Biochemist: The target is an SH3 domain-containing protein from Actinoplanes, possibly just one domain of it, and the binder is a nanobody.

Target: MRARTGAALAAITLATGGLVATTASPAAASCSHAHSFLDGYIGFISGTDAALRVGPHHTGTACRIVDRAYYGDAAQYHCYTSGSTYNGWSTWTWVYVPSLNKSGWVNDALLYGRGAVEEC

Starting binder: QVQLVESGGGLVQAGGSLRLSCAASGSTSSIDVVGWYRQAPGKERELVAAILTSAGPTYYADSVKGRFTISRDNAKNTVYLQMNSLKPEDTAVYYCAAQEYRSGFKYWGQGTQVTVSS

Backbone model:
Amino acid sequence: MRARTGAALAAITLATGGLVATTASPAAASCSHAHSFLDGYIGFISGTDAALRVGPHHTGTACRIVDRAYYGDAAQYHCYTSGSTYNGWSTWTWVYVPSLNKSGWVNDALLYGRGAVEEC
Amino acid sequence: QVQLVESGGGLVQAGGSLRLSCAASGSTSSIDVVGWYRQAPGKERELVAAILTSAGPTYYADSVKGRFTISRDNAKNTVYLQMNSLKPEDTAVYYCAAQEYRSGFKYWGQGTQVTVSS
């Protein structure tokens, strides 16, 4: 039997994993990630194009694309979190893109400076 | 450490032009973005324009698009803000700010006053 980390029980309120995962719409929850304005970094899109997503995953549970930004578009970086790996990067930044007047998760490989420095 | 010195502010009639300069000195190789901010009395400081120091991308606030142009001279470690077709609403203290790569730290100048009379 695998040892349980009792010290992490508050942080390990098992997402209603087993059977419960199927009843709580886990896909929507995994694409619903908290974010806050912890960083005020003015950055830019470095990739040819970058999807802004409702959550920090492009595969596995691929989170819906809200819009796309393109090379050189300005982006305000808010905070980062872990998500699916794209082009060697598993961190995603919540950004506001003024040219779109929209916000979303962008993989850090697609951001100058590799995104926000403060974790959400 | 990085020091930023703004210059070029002053009094100008509506419709006129000014050119602001932001001269950087010190350990400038770590700076990746320079921005111009402004703060009018009783208002929050707002980003006006920004430029990536290593490439061409620029940003402009909607209120200044088509009137203001940000540019850089890497040989002089200087970023400029050309302000044309000035309006009384552009009256503010203008600050440049430099963002340090991967540290999140931002250096600020002491500001230069721009006053646009009607």

How does the starting design sit?

Structural biologist: All the structures and binding effects here come from computer prediction, not from measurement. Numbering is sequential along each chain, with no antibody scheme. In the binder's CDR1, D32 hydrogen-bonds to target Y41 and V33 rests on target F44, while framework L47 meets target I42. In CDR2, L52 lies against target F44 and Y112, P57 against target F44, Y71 and G72, and Y59 against target A74 and P98. In CDR3, Q99 covers target Y41 and I42 and hydrogen-bonds to the I42 backbone, and Y101 touches target G113. This design is our first reference.

Biochemist: What does the trial with binder mutations A50->L/T58->I/Y101->F do?

Structural biologist: The modelled interaction is essentially unchanged, so the reference stays. L50 packs against target I42 and F44, which alanine only grazed, but binder L47 loses I42. I58 remains peripheral, and F101 gives up target G113. Gains and losses may cancel.

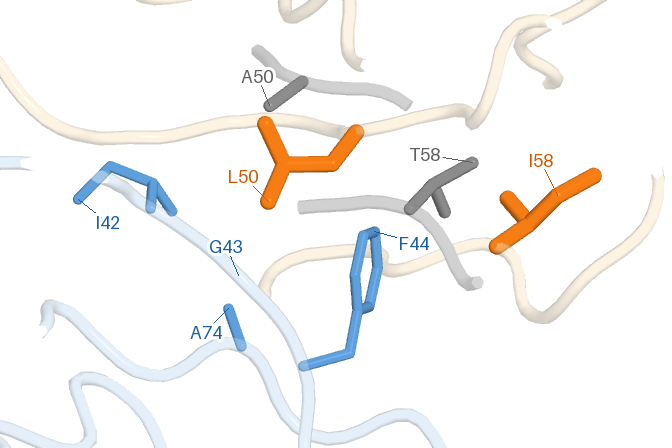
A50->L/T58->I near target I42, F44 and A74, with old side chains gray, new ones orange and target residues blue. Only one of the repeated predictions is pictured each time, with dashes for its possible hydrogen bonds; some don't hold up in repeat predictions, and the text doesn't count them.

Biochemist: And D32->P/A50->N?

Structural biologist: The modelled interaction gets far weaker, with no reliable pose. Proline cannot make aspartate's hydrogen bond to target Y41, and asparagine brings a polar group toward hydrophobic target I42 and F44. Either could be responsible.

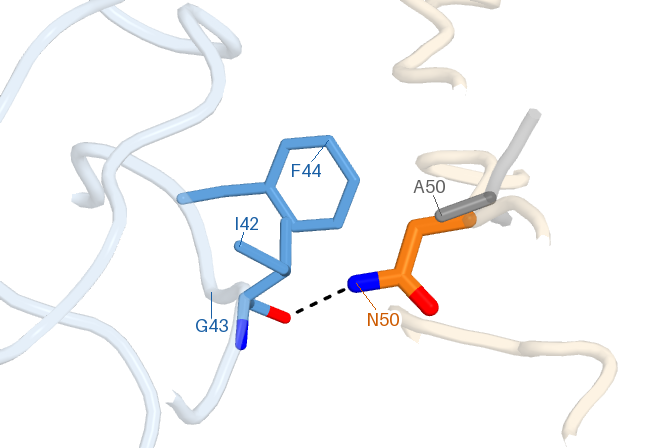
A50->N beside target I42, G43 and F44.

Biochemist: What about P57->G/Y59->W?

Structural biologist: Predicted binding drops sharply, and the binder's placement becomes uncertain. Glycine removes the ring lying on target F44, Y71 and G72, while tryptophan may be too bulky for tyrosine's place by target A74 and P98.

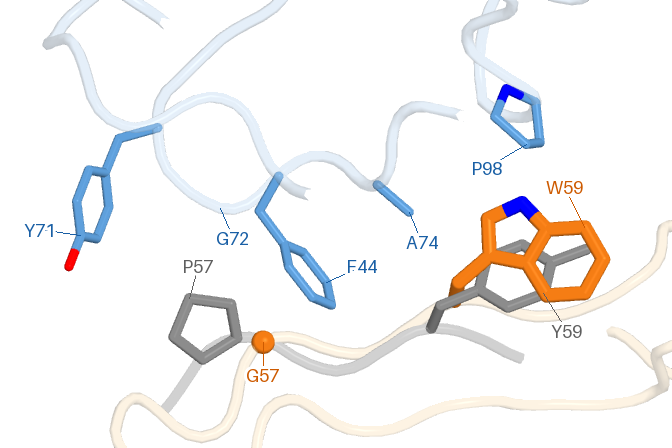
P57->G/Y59->W with target F44, Y71, G72, A74 and P98.

Biochemist: How does L52->G/P57->L/Y101->N fare?

Structural biologist: The modelled interaction is weaker. G52 hardly reaches target F44 and Y112, where leucine was packed, and N101 loses target G113. L57 lies against target F44, Y71 and Y112, and binder D32 and S54 gain backbone hydrogen bonds with Y112. These apparently fail to compensate.

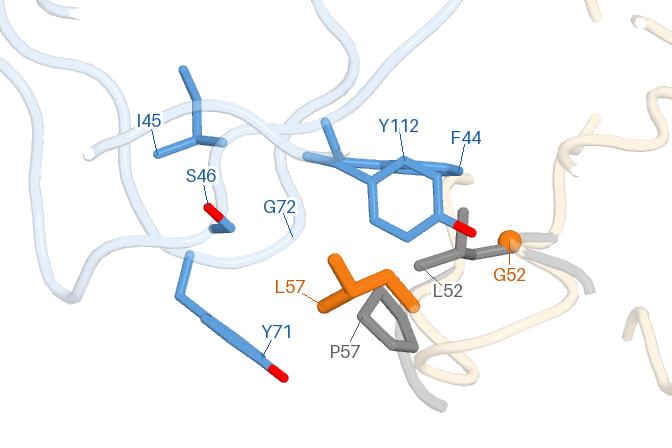
L52->G/P57->L near target F44, Y71 and Y112, with the old binder overlaid on the new pose.

Biochemist: D32->V/A55->Y?

Structural biologist: That greatly weakens the modelled interaction and leaves no trustworthy pose. Valine cannot hydrogen-bond to target Y41, and a large ring replaces an alanine that just brushed target Y71 and Y112, so crowding is possible too.

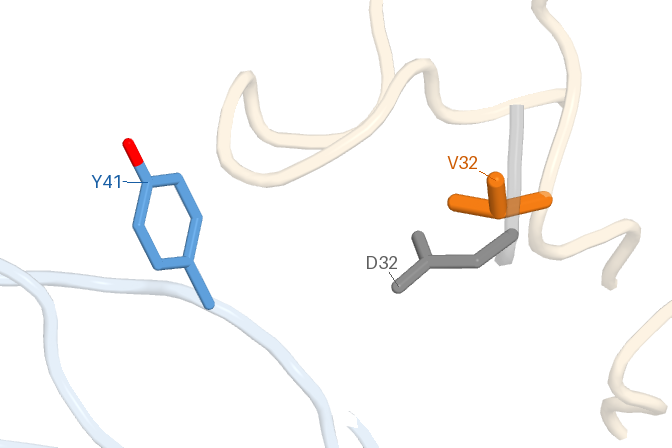
D32->V beside target Y41.

Biochemist: And D32->Y alone?

Structural biologist: Predicted binding holds about level, and the reference stands. The hydrogen bond to target Y41 goes, but the new ring leans on target Y112 and G113, and binder K106 settles against Y41. That bond seems replaceable when other contacts make up for it.

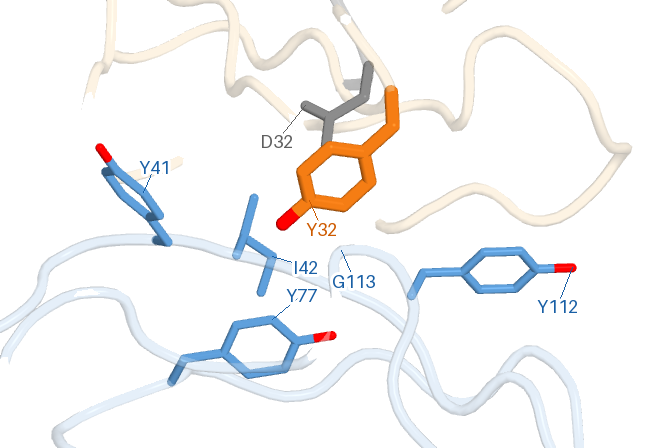
D32->Y among target Y41, Y112 and G113.

Biochemist: What happens with A55->P/G104->H?

Structural biologist: The modelled interaction gets stronger, and this becomes the reference. G104 only skimmed target Y41 and V117. Histidine packs against both, plus target A116 and D39, and hydrogen-bonds to D39. Its ring suits a patch mixing an acid with nonpolar surface. Binder D32 also gains a hydrogen bond to target Y112, while Y101 leaves target G113. P55 makes no lasting contact, so histidine is the likelier contributor, though neither mutation is tested alone.

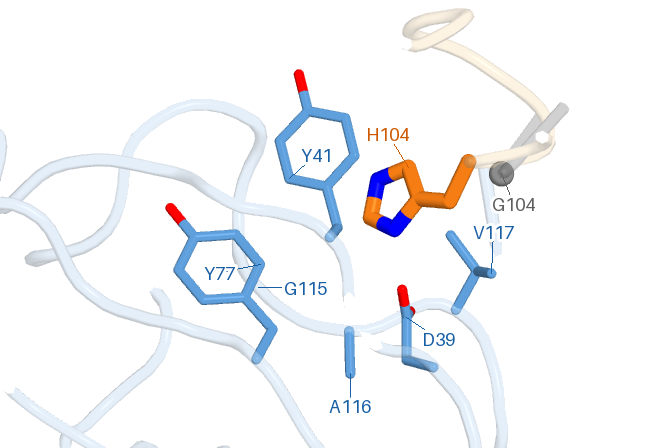
G104->H with target D39, Y41, A116 and V117.

Biochemist: From there, T58->Y/Y59->F/Q99->V?

Structural biologist: The modelled interaction is much weaker, and no dependable pose emerges. Valine lacks the amide that Q99 offers to the target's I42 backbone. Position 59 also loses its hydroxyl and peripheral 58 gains bulk, so the cause is unresolved.

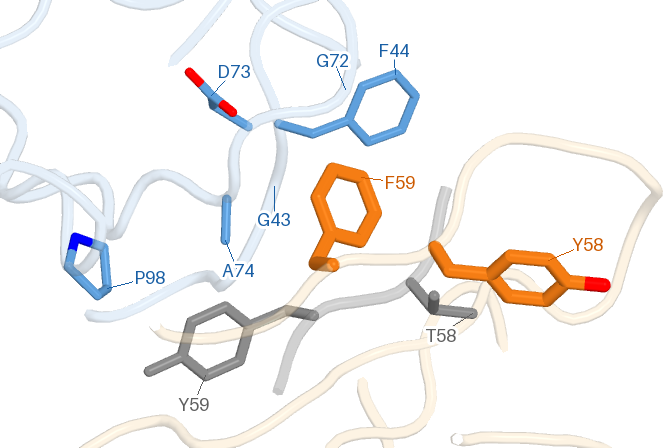
T58->Y/Y59->F near target F44, G72, A74 and P98.

Biochemist: What does D32->E/A50->G give?

Structural biologist: A large loss in predicted binding. The binder shifts, and E32 lacks aspartate's hydrogen bonds to target Y41 and Y112. Binder Q99 moves from target I42 to G113, and H104 loses its bond to target D39. Keeping the charge evidently isn't enough here, though glycine may also loosen CDR2.

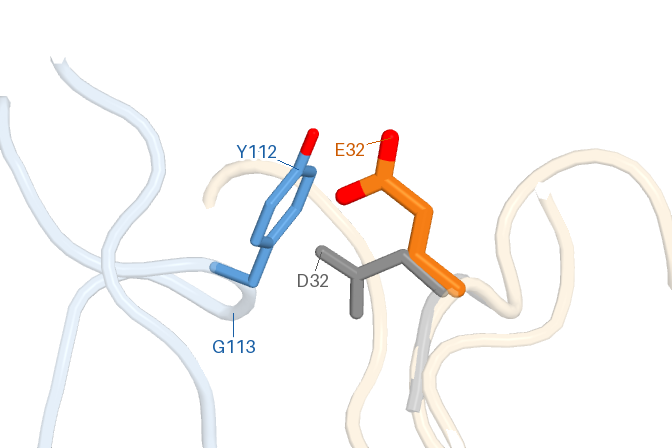
D32->E near target Y112 and G113, with the old binder overlaid on the new pose.

Biochemist: And D32->G/L52->V/Y59->M?

Structural biologist: Again the modelled interaction weakens greatly, without a credible pose. Glycine removes the side chain bonding to target Y41 and Y112, valine shortens the reach toward Y112, and methionine replaces the ring on target A74 and P98.

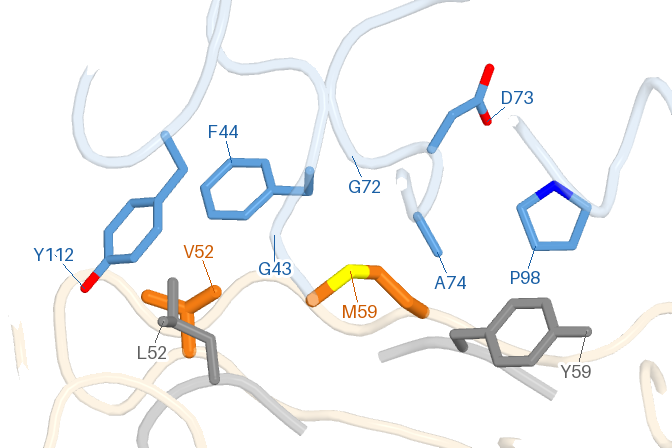
L52->V/Y59->M with target F44, A74, P98 and Y112.

Biochemist: What about T58->S/Y59->M?

Structural biologist: Predicted binding falls steeply, and the pose is in doubt. T58 has little contact with the target, so I suspect the loss of Y59. A flexible methionine may poorly replace a flat ring against target A74 and P98.

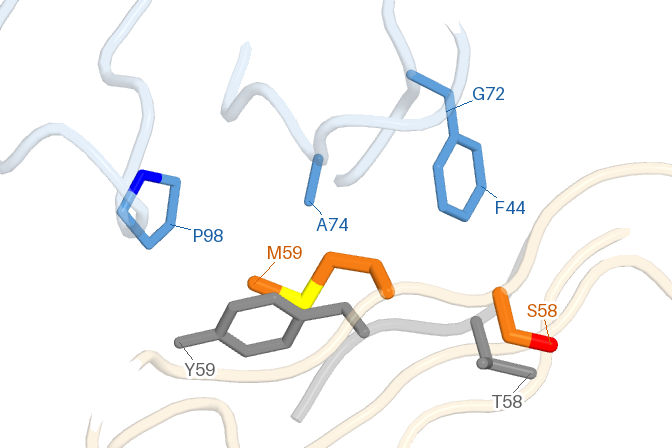
T58->S/Y59->M near target F44, G72, A74 and P98.

Biochemist: D32->I/K106->S?

Structural biologist: The modelled interaction becomes far weaker, with no secure placement. Isoleucine cannot keep the hydrogen bonds to target Y41 and Y112, and serine is probably too short for lysine's bond to the backbone of target G40.

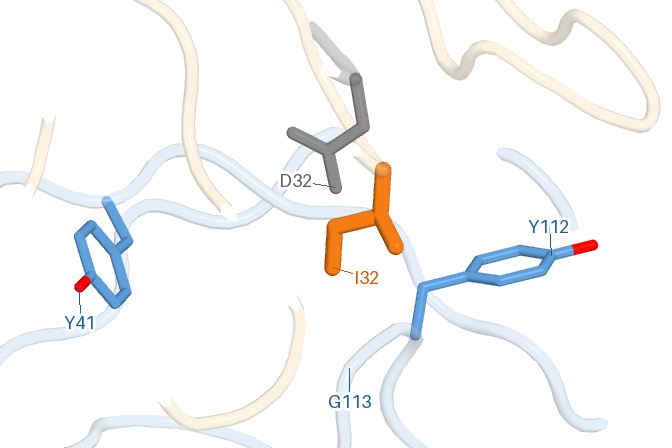
D32->I beside target Y41, Y112 and G113.

Biochemist: How does Q99->D/Y101->D turn out?

Structural biologist: It makes the modelled interaction much weaker. D99 hydrogen-bonds to target Y41 but no longer holds target I42, and D101 merely brushes target G113 and R114. Binder D32 and H104 lose their hydrogen bonds as well. Aspartate is shorter than glutamine and cannot donate to a backbone carbonyl, which may explain the loss at I42.

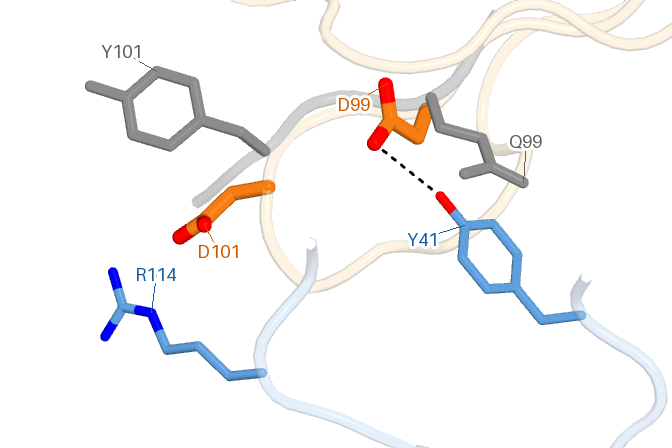
Q99->D/Y101->D near target Y41 and R114, with the old binder overlaid on the new pose.

Biochemist: And D32->F/Y59->V/R102->K?

Structural biologist: Predicted binding is far weaker, and the pose unreliable. R102 scarcely meets target V117, and an aromatic at 32 was tolerated in the starting design. That casts suspicion on small valine replacing the ring against target A74 and P98, although F32 also forfeits hydrogen bonds.

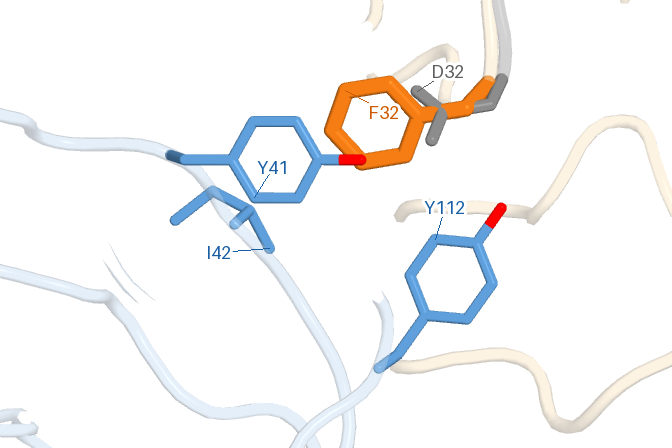
D32->F near target Y41, I42 and Y112, with the variant overlaid on the earlier pose.

Biochemist: What does L52->Y do alone?

Structural biologist: The modelled interaction weakens considerably. Leucine rested on target Y112. Tyrosine also reaches target G43 and F44 and hydrogen-bonds to the I42 and G43 backbone, but the binder shifts. Its V33 leaves target F44, Q99 stops packing on target I42, and H104 loses its bond to target D39. The larger ring seems to gain local contacts at the expense of the overall fit.

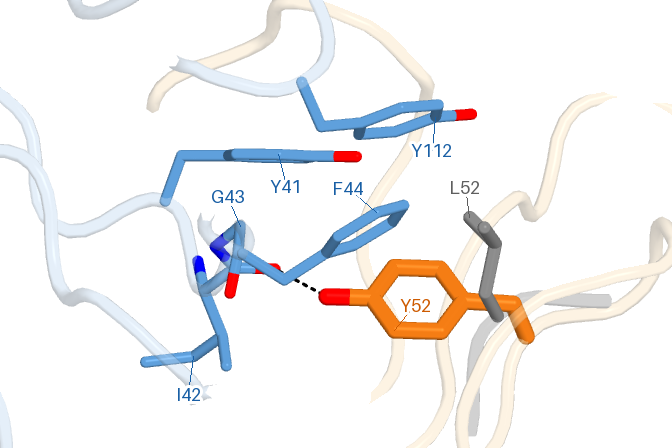
L52->Y with target I42, G43, F44 and Y112.

Biochemist: Y59->N/Q99->E/H104->R?

Structural biologist: Predicted binding suffers heavily, and no convincing pose remains. The rings on target P98 and D39 both go, and glutamate puts a charge where a neutral amide met the target's I42 backbone. Arginine could in principle pair with D39, but this combination cannot tell us.

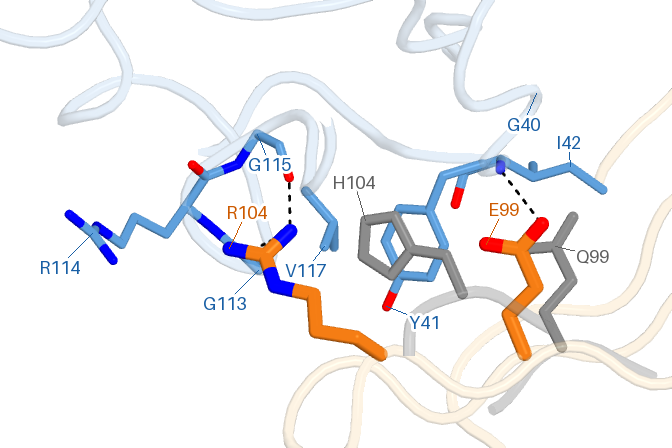
Q99->E/H104->R near target Y41, I42 and V117.

Biochemist: What about T53->V/E100->M/Y101->A?

Structural biologist: The modelled interaction strengthens, making this the new reference. The contacts don't really explain it. Position 53 stays off the target, 100 still only grazes target Y41, and 101 loses its faint touch there. Binder P55 now packs on target Y112 as D32 lets go of it.

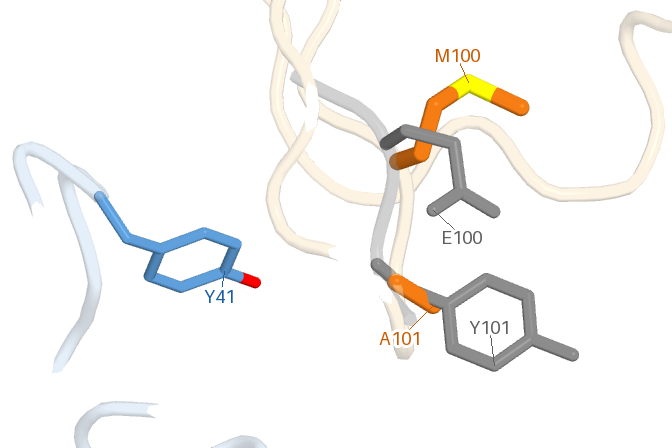
E100->M/Y101->A near target Y41.

Biochemist: And V33->R?

Structural biologist: That leaves the modelled interaction far weaker and the pose undetermined. Valine sat against target F44, and a long, charged arginine probably cannot fit that hydrophobic spot.

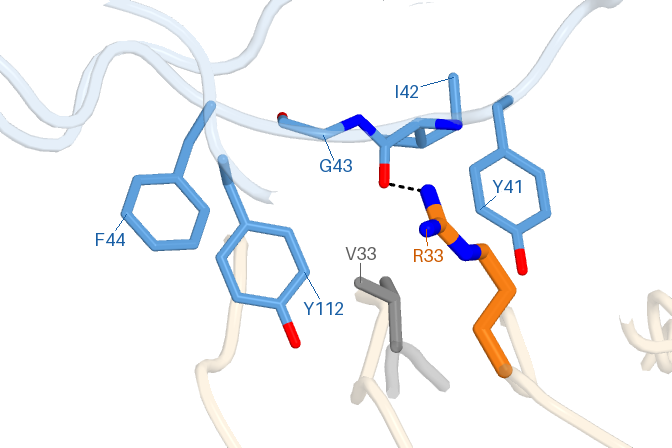
V33->R near target Y41, I42 and F44.

Biochemist: What does P57->L do by itself?

Structural biologist: The modelled interaction gets stronger, so it joins the reference. Proline touched target F44 and G72. Leucine keeps both and extends to target Y71 and Y112, plausibly filling the space among the aromatic rings. This suggests the earlier loss with L57 came from its companions, G52 or N101, though the background differed.

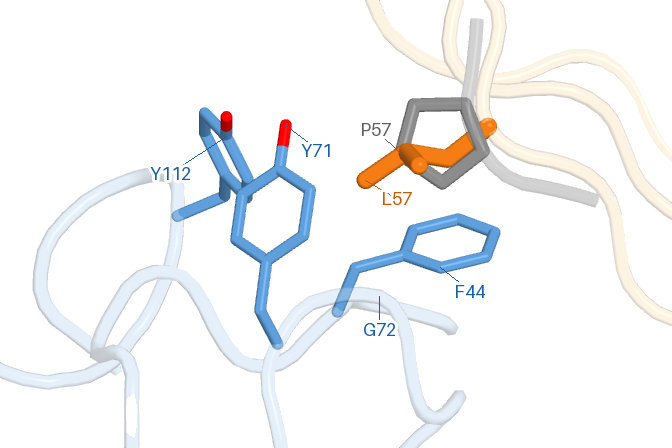
P57->L among target F44, Y71, G72 and Y112.

Biochemist: Which design is best overall?

Structural biologist: The one carrying T53->V/A55->P/P57->L/E100->M/Y101->A/G104->H. Its modelled interaction is far stronger than the starting design's, and its interface is predicted with confidence.

Final binder: QVQLVESGGGLVQAGGSLRLSCAASGSTSSIDVVGWYRQAPGKERELVAAILVSPGLTYYADSVKGRFTISRDNAKNTVYLQMNSLKPEDTAVYYCAAQMARSHFKYWGQGTQVTVSS

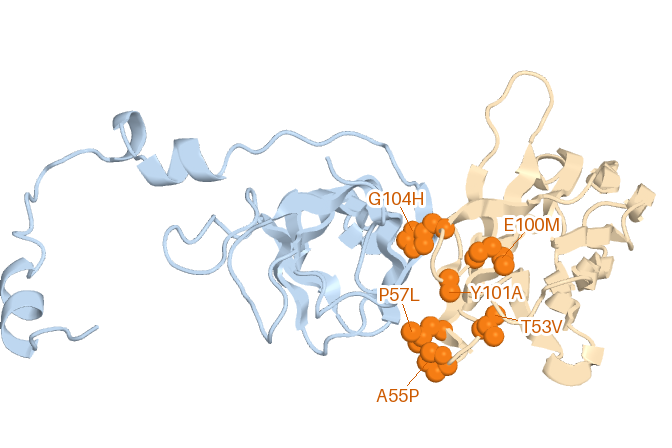
The final complex, with the target pale blue, the binder pale orange and side chains that differ from the start as orange spheres.

Biochemist: So what does this target want from a binder?

Structural biologist: The predictions favor moderately sized hydrophobic side chains around target I42, F44, Y71 and Y112, supplied by binder V33, L47, L52, P55 and L57. They favor keeping Y59 against target A74 and P98, since every replacement fared badly, though always alongside other mutations. Polar contacts complete the fit: binder Q99 to the target's I42 backbone, H104 to target D39, and D32 to target Y41, with tyrosine tolerated at 32 in the starting design. Position 101 needs no large side chain.

The clearest things to avoid are arginine at 33 and tyrosine at 52. Combinations that shrink 52 or replace the amide at 99 are also disfavored, and a new contact seems worth little if it displaces the existing ones.